Nanobody variants against a plasmid stabilization system protein

Target, a plasmid stabilization system protein from Pseudomonadota: MTRVRILEQAAEEAIEAAAWYECERPGLGAEFAQAIEAALDLLEEEIVPLTNLPGQAGREGAKRLVLSRFPYDIIVRQQPEELIVIAVAHHSRRPGYWRKRLRT

Starting nanobody, numbered sequentially along the chain: DVQLVESGGGLVQPGGSLRLSCAASGFTLSRYNTGWFRQAPGKEREFIGSIFKWFGTYLYAVSEKGRFTISRDNSKNTLYLQMNSLRPEDTAVYYCAASSRVYNEGGETYWGQGTLVTVSS

The predicted pose of the binder on its target:
């Protein structure tokens, strides 16, 4: 197992997304939150494949996990003893809008 | 033997407050996705909200106005639902639930027996 931490901004993004989905259809927000929670459990267990991001972000340790049911990526910063979740990013957001979080 | 037991329901006047408890035995509640549901007479079960392992509290059906708060006391292995500013529409049987599996397919979901909340003047 590896330690997983979540930046407050990433947690806020996940919560806001779940709220948006719940307004679209009752229960859908809970399904989104469960999918994120399950993905984080698999990250902690080191069972899920992470994809290196291209360019400087990848060189700074950025990796991503794509959600299968929702148009979101979980962006993590790989550290020697932990993974830090830095964003829960909708595919429509500007690519790399979270880059400053790599250094915080 | 795994069990969830709700308590704290009862009759309360509109505008009143009530705190429901859900005591878990046979498993560690903090390792599960836990939440509160309610079912009013003649209606389908409604999701109120959850405490998630990673993201903390998520309140949907009744929480947009700040009336309900979900908390957990890990030392007592107990989930709480604090309900304030109660309205007659909150009359329902309240259930807690704990789910052990989330990502790929079905798992165990433990449900309590329910506790009745009646809001009436």
């Amino acid at each position: 197992m590896t330690r997983v931490r979540i930046l407050e901004q990433a947690a806020e993004e996940a919560i806001e997304a779940a709220a948006w989905y719940e307004c679209e259809r009752p229960g859908l927000g809970a399904e989104f939150a469960q999918a994120i929670e399950a993905a984080l459990d698999l990250l902690e267990e080191e069972i899920v494949p992470l994809t290196n991001l291209p360019g400087q972000a990848g060189r700074e340790g950025a990796k991503r996990l794509v959600l299968s049911r929702f148009p979101y990526d979980i962006i993590v910063r790989q550290q020697p003893e932990e993974l830090i979740v830095i964003a829960v990013a909708h595919h429509s957001r500007r690519p790399g809008y979270w880059r400053k979080r790599l250094r915080t | 033997d795994v069990q969830l037991v709700e308590s704290g329901g009862g009759l309360v006047q509109p505008g009143g407050s009530l705190r429901l408890s859900c005591a878990a035995s046979g498993f560690t509640l903090s390792r599960y996705n836990t939440g509160w549901f309610r079912q009013a007479p003649g209606k389908e079960r409604e999701f109120i909200g959850s405490i998630f392992k990673w993201f903390g509290t998520y309140l949907y059906a009744v929480s947009e106005k700040g009336r309900f708060t979900i908390s957990r006391d890990n030392s007592k292995n107990t989930l709480y639902l604090q309900m304030n500013s109660l309205r007659p529409e909150d009359t329902a049987v309240y259930y807690c639930a704990a789910s052990s599996r989330v990502y790929n397919e079905g798992g165990e979901t433990y449900w309590g027996q329910g506790t009745l909340v009646t809001v009436s003047s």

All structures and effects on binding were predicted from computed models rather than measured.

Step 1 evaluated W to R at position 54, in the binder's CDR2, and the variant was predicted to bind more loosely than the start, which remained the incumbent. W54 had rested against target V4, I6, E37, L40 and E44, with a hydrogen bond to D41 and a backbone hydrogen bond to E37. The arginine variant could not be placed reliably. Despite the nearby acids, a positive charge apparently could not replace a broad ring over nonpolar residues.

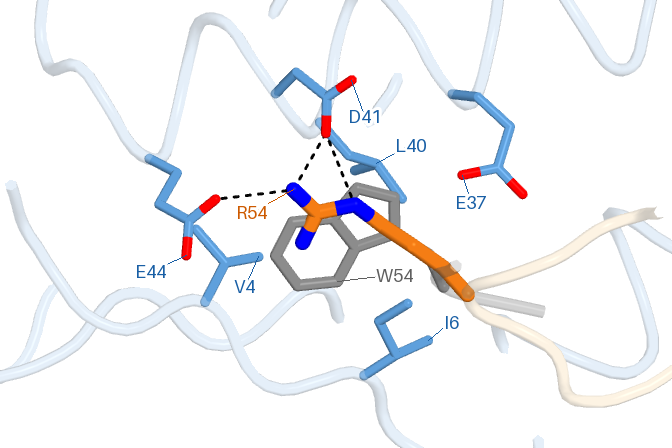
W to R at position 54 near target V4, I6, L40 and D41, with the old side chain gray, the new one orange and target residues blue. Each close-up shows one of several predicted models, with close polar atoms joined by dashes; a bond that most other predictions lack is treated as absent in the text.

In step 2, the variant with F to I at position 52 in CDR2, modelled with the target, seemed a weaker binder and was dropped. F52 had lain against target A33 and E37, whereas isoleucine gave no dependable complex. A side chain that branches next to the backbone may have fitted poorly here.

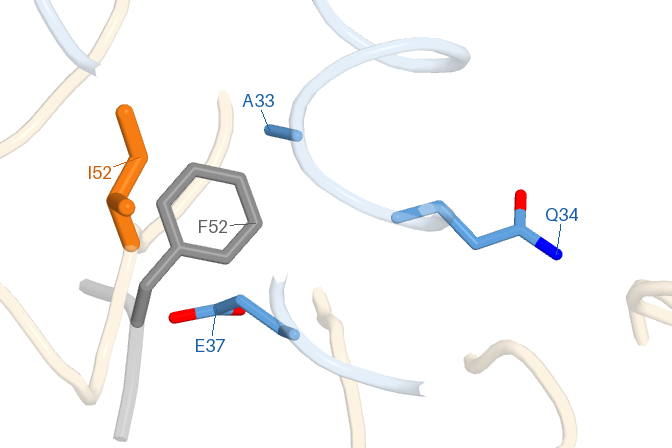
F to I at position 52, with target A33, Q34 and E37.

For step 3, E to L at position 105 in CDR3, predicted affinity improved, and the variant became the incumbent. E105 had made no lasting contact, while L105 met target A38. The binder shifted, bringing its V102 against target E37 and parting its F47 and Y103 from target A30 and L42, respectively. Either the new packing or the removal of a negative charge near an acidic helix could have helped.

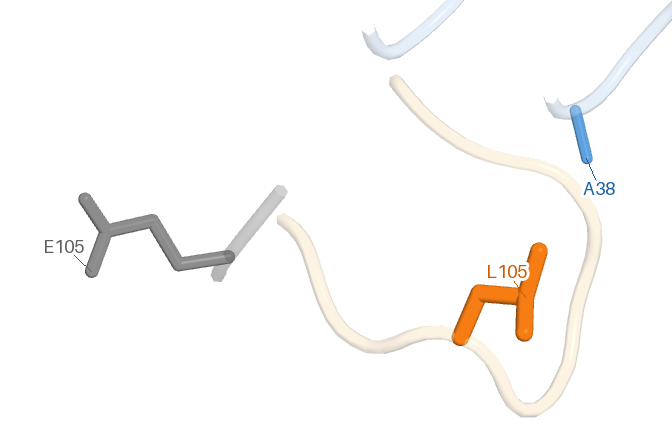
E to L at position 105 near target A38, with the old binder laid onto the new pose.

Carrying F to L at position 52 in step 4, the binder was predicted to be about as strong as the incumbent, which stayed. L52 kept target Q34 and E37 but lost A33. Binder N33 gained a hydrogen bond to target D41, and binder T57 and L59 reached target A33 and Q34, while binder F55 left target A14. These changes may have cancelled out.

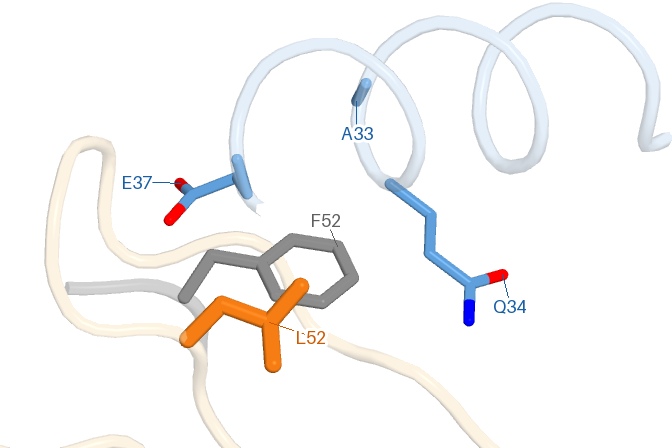
F to L at position 52, with target A33, Q34 and E37.

Step 5 concerned R to N at position 101 in CDR3: predicted binding worsened. R101 had formed a salt bridge with target E45, but the shorter, neutral asparagine only grazed D41. Binder V102 also lost target E37, although binder F47 regained target A30. Loss of the charge pair was the likely cost.

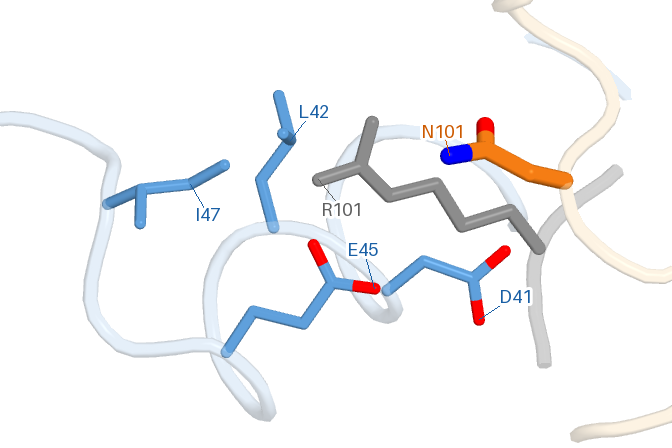
R to N at position 101, with target D41, L42, E45 and I47.

Introducing S to R at position 100 in CDR3, in step 6, left predicted binding steady, and serine stayed. S100 had only brushed target D41, and arginine made similarly marginal contact with M1, D41 and E44. It formed no salt bridge, which may be why the added charge earned nothing.

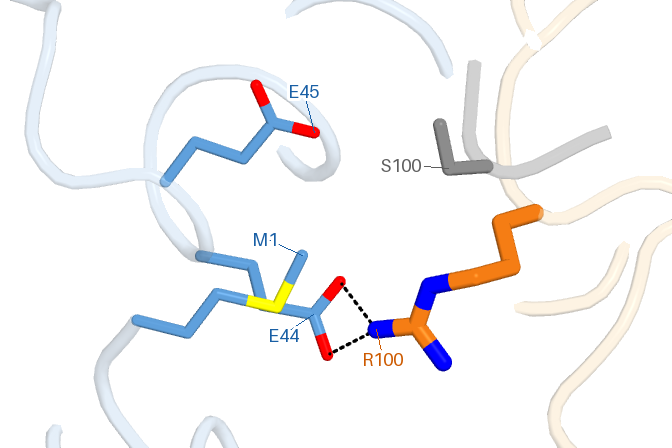
S to R at position 100, with target M1, E44 and E45.

Step 7 evaluated V to H at position 102 in CDR3, giving a looser predicted binder than the incumbent. V102 had nestled against target Q34, E37 and A38 and made a backbone hydrogen bond to D41. The histidine variant had no reliable placement, perhaps because a larger, polar ring could not sit so close to the helix.

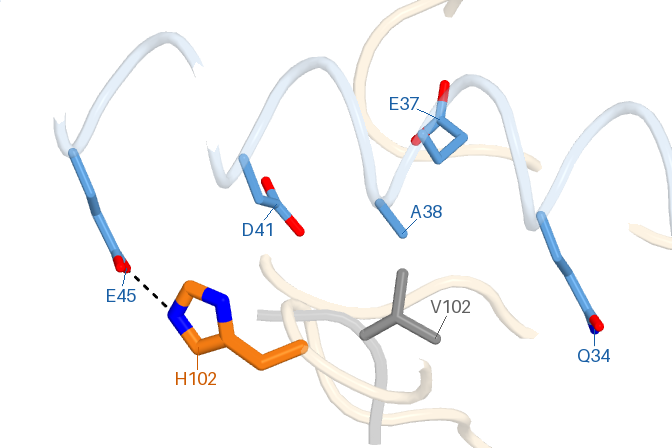
V to H at position 102, with target Q34, E37, A38 and D41.

In step 8, the variant with R to E at position 101 appeared a far weaker binder when modelled. No convincing complex emerged. Glutamate would put a negative charge where arginine had paired with target E45, so repulsion plausibly explained why it fared worse than asparagine.

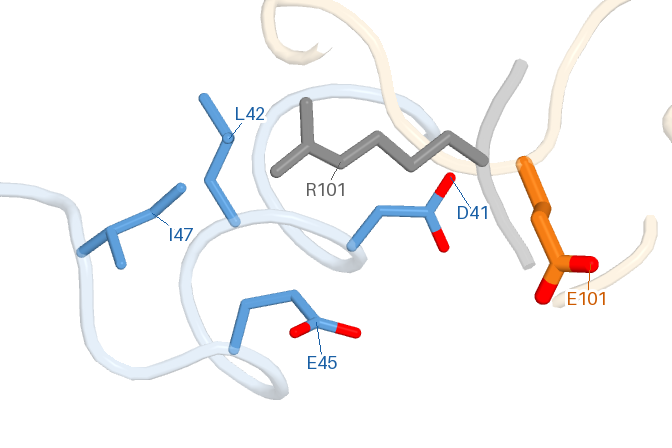
R to E at position 101, with target D41, L42, E45 and I47.

For step 9, W to H at position 54, predicted affinity was severely compromised, and the binding geometry was uncertain. Histidine is aromatic and can donate a hydrogen bond, but was probably too small and polar to cover target V4, I6 and L40 while reaching D41. Together with step 1, this suggested that the site favored the whole tryptophan ring system.

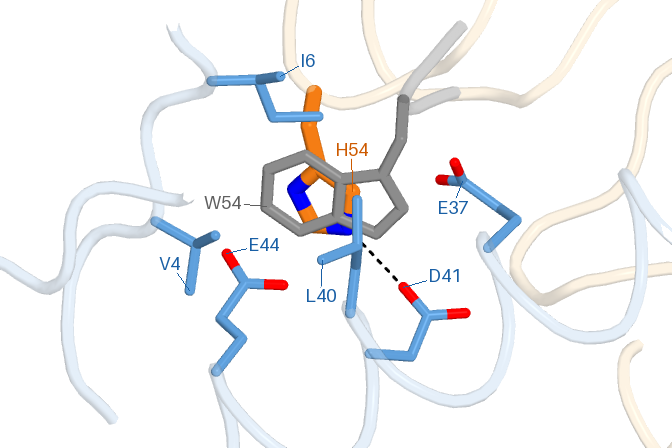
W to H at position 54, with target V4, I6, L40 and D41.

Carrying F to L at position 55 in CDR2, the binder of step 10 was predicted to be stronger than the incumbent and replaced it. Leucine kept target A11, A14 and I36 and the backbone hydrogen bond to E37, trading I6 and L40 for packing against A33 and E37. Binder R101 also settled against target D41. The smaller, nonplanar side chain may have fitted better between the target's helices.

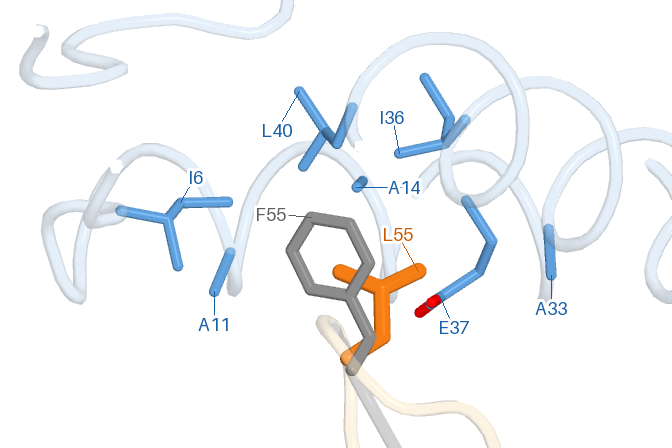
F to L at position 55, with target I6, A11, A14, A33, I36, E37 and L40.

Step 11 concerned L to I at position 55, and computed binding worsened. Isoleucine retained target A14, A33 and the backbone bond to E37, and reached I15, but no longer packed against A11, I36 or E37. Binder R101 lost target D41 too. Since the two side chains are the same size, shape was the likely cause.

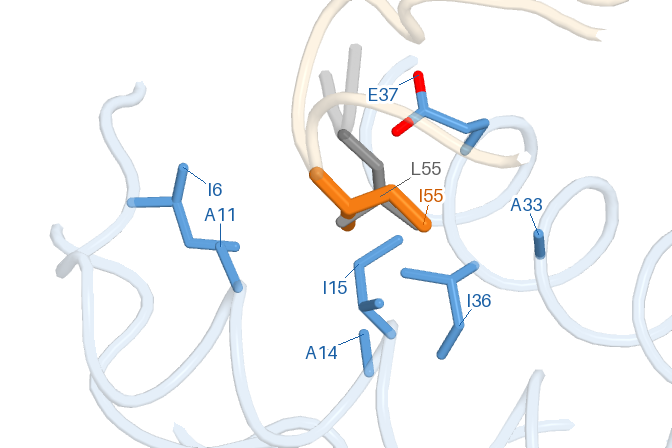
L to I at position 55, with target A11, A14, I15, A33 and I36.

Introducing F to L at position 52 in step 12, now alongside binder L55, gave steady predicted binding, and the incumbent stayed. L52 held only target E37, giving up A33 and Q34, while binder L59 gained target A30. The aromatic ring seemed dispensable.

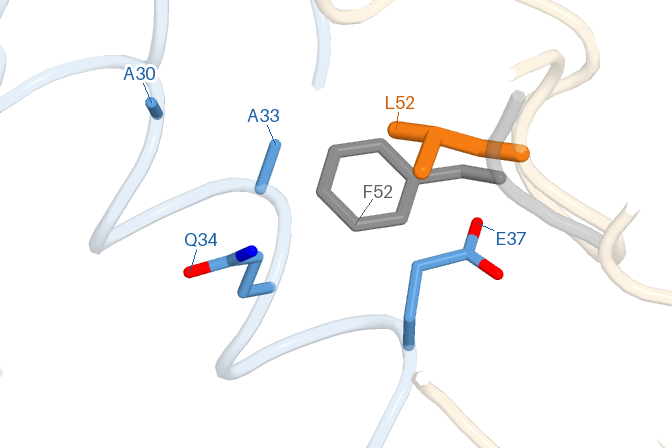
F to L at position 52, with target A30, A33, Q34 and E37.

Step 13 evaluated L to V at position 105, predicted to bind about as tightly as the incumbent, which kept its leucine. Valine lost the contact with target A38 and made no steady replacement. This hinted that step 3 owed more to removing glutamate than to touching A38.

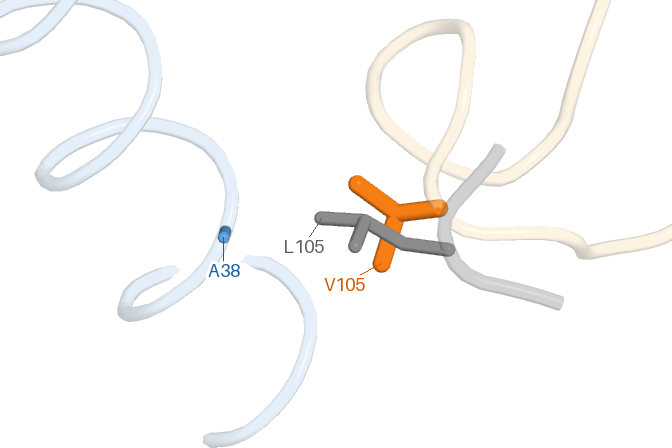
L to V at position 105, with target A38.

In step 14, the variant with F to L at position 52 and N to S at position 104 in CDR3 seemed a stronger binder when modelled, and both substitutions were carried forward. L52 again held only target E37. N104 had lacked a stable partner, whereas S104 hydrogen-bonded to target Q34. Binder L59, V102 and L105 gained target A30, A38 and L42, respectively. Since L52 alone had been neutral in step 12, the small, polar serine probably supplied the gain, by itself or in concert with L52.

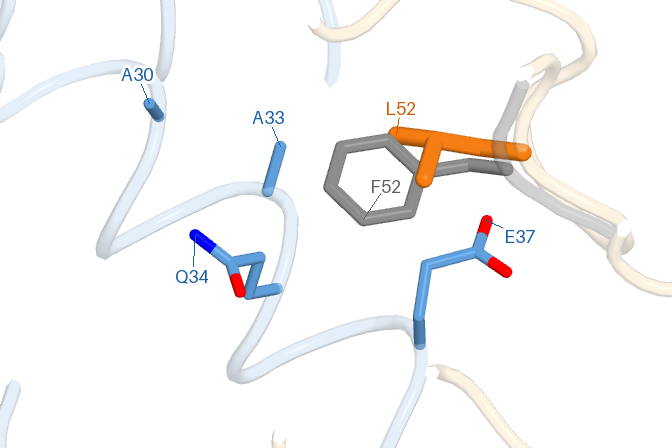
F to L at position 52, with target A30, A33, Q34 and E37.

For step 15, R to K at position 101 with L to R at position 105, predicted affinity fell. K101 kept the salt bridge to target E45 but lost the packing against D41, and R105 still lay on target A38 and L42. Binder S104 lost its bond to target Q34. Neither substitution was tested alone, so the decline could not be assigned to either.

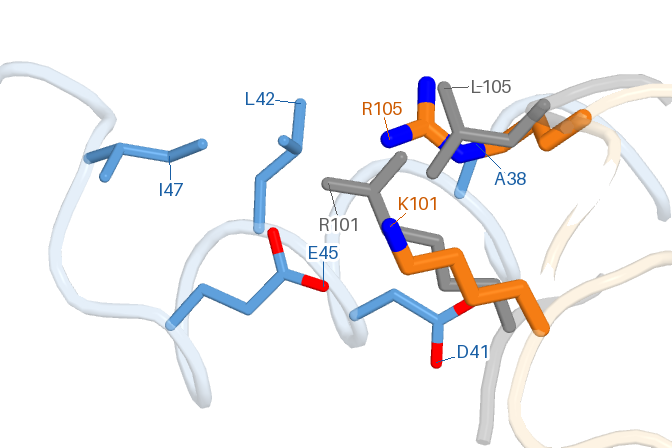
R to K at position 101 and L to R at position 105, with target A38, D41, L42 and E45.

Carrying T to I at position 57 in CDR2, the binder of step 16 was expected to bind much like the incumbent, and threonine stayed. Both side chains leaned on target I15, so the more hydrophobic one found no new partner.

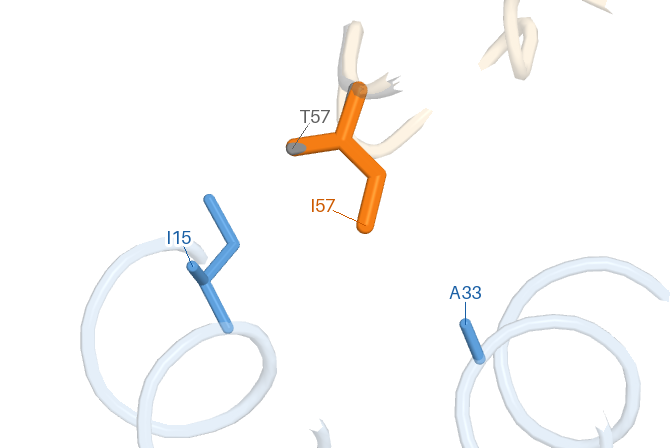
T to I at position 57, with target I15 and A33.

Step 17 concerned L to G at position 52: predicted binding held, and the incumbent stayed. Glycine scarcely reached target E37, where leucine had packed. Binder T57 and L59 lost target I15 and A30, and binder S104 lost its bond to target Q34. The contacts did not explain why this cost nothing, and the result cast doubt on that bond as the source of the gain in step 14.

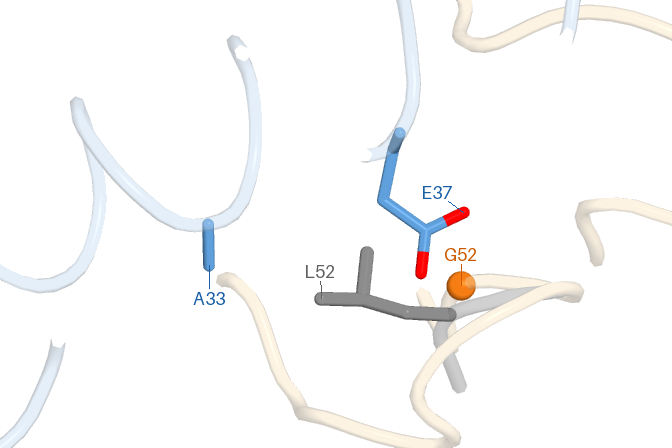
L to G at position 52, with target A33 and E37.

The best design came from step 14 and carried F to L at positions 52 and 55, N to S at position 104 and E to L at position 105. It was predicted to bind far better than the start, with a confidently modelled interface.

Final nanobody: DVQLVESGGGLVQPGGSLRLSCAASGFTLSRYNTGWFRQAPGKEREFIGSILKWLGTYLYAVSEKGRFTISRDNSKNTLYLQMNSLRPEDTAVYYCAASSRVYSLGGETYWGQGTLVTVSS

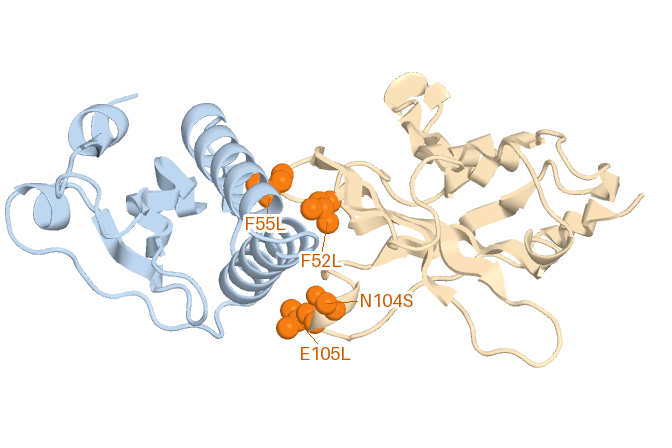
The final complex, with the target pale blue, the binder pale orange and side chains that differ from the start as orange spheres.

Overall, the predictions favored a binder whose CDR2 and CDR3 covered the target's nonpolar patches and paired with its acidic helix. In CDR2, that meant tryptophan at 54 over target V4 and L40, and leucine at 55 among target A11, A14, A33 and I36. Binder K53, never varied, formed salt bridges with target D41 and E44, and binder positions 53 to 55 made backbone hydrogen bonds to target E37. In CDR3, the predictions favored arginine at 101 beside target E45, compact valine at 102 against target E37 and A38, serine at 104, and an uncharged leucine or valine at 105.

Binder position 52 tolerated phenylalanine, leucine or glycine, and the substitutions at 57 and 100 made little difference. The predictions disfavored isoleucine at 52 or 55, arginine or histidine at 54, histidine at 102, glutamate at 105, lysine at 101 combined with arginine at 105, and removing or especially reversing the positive charge at 101.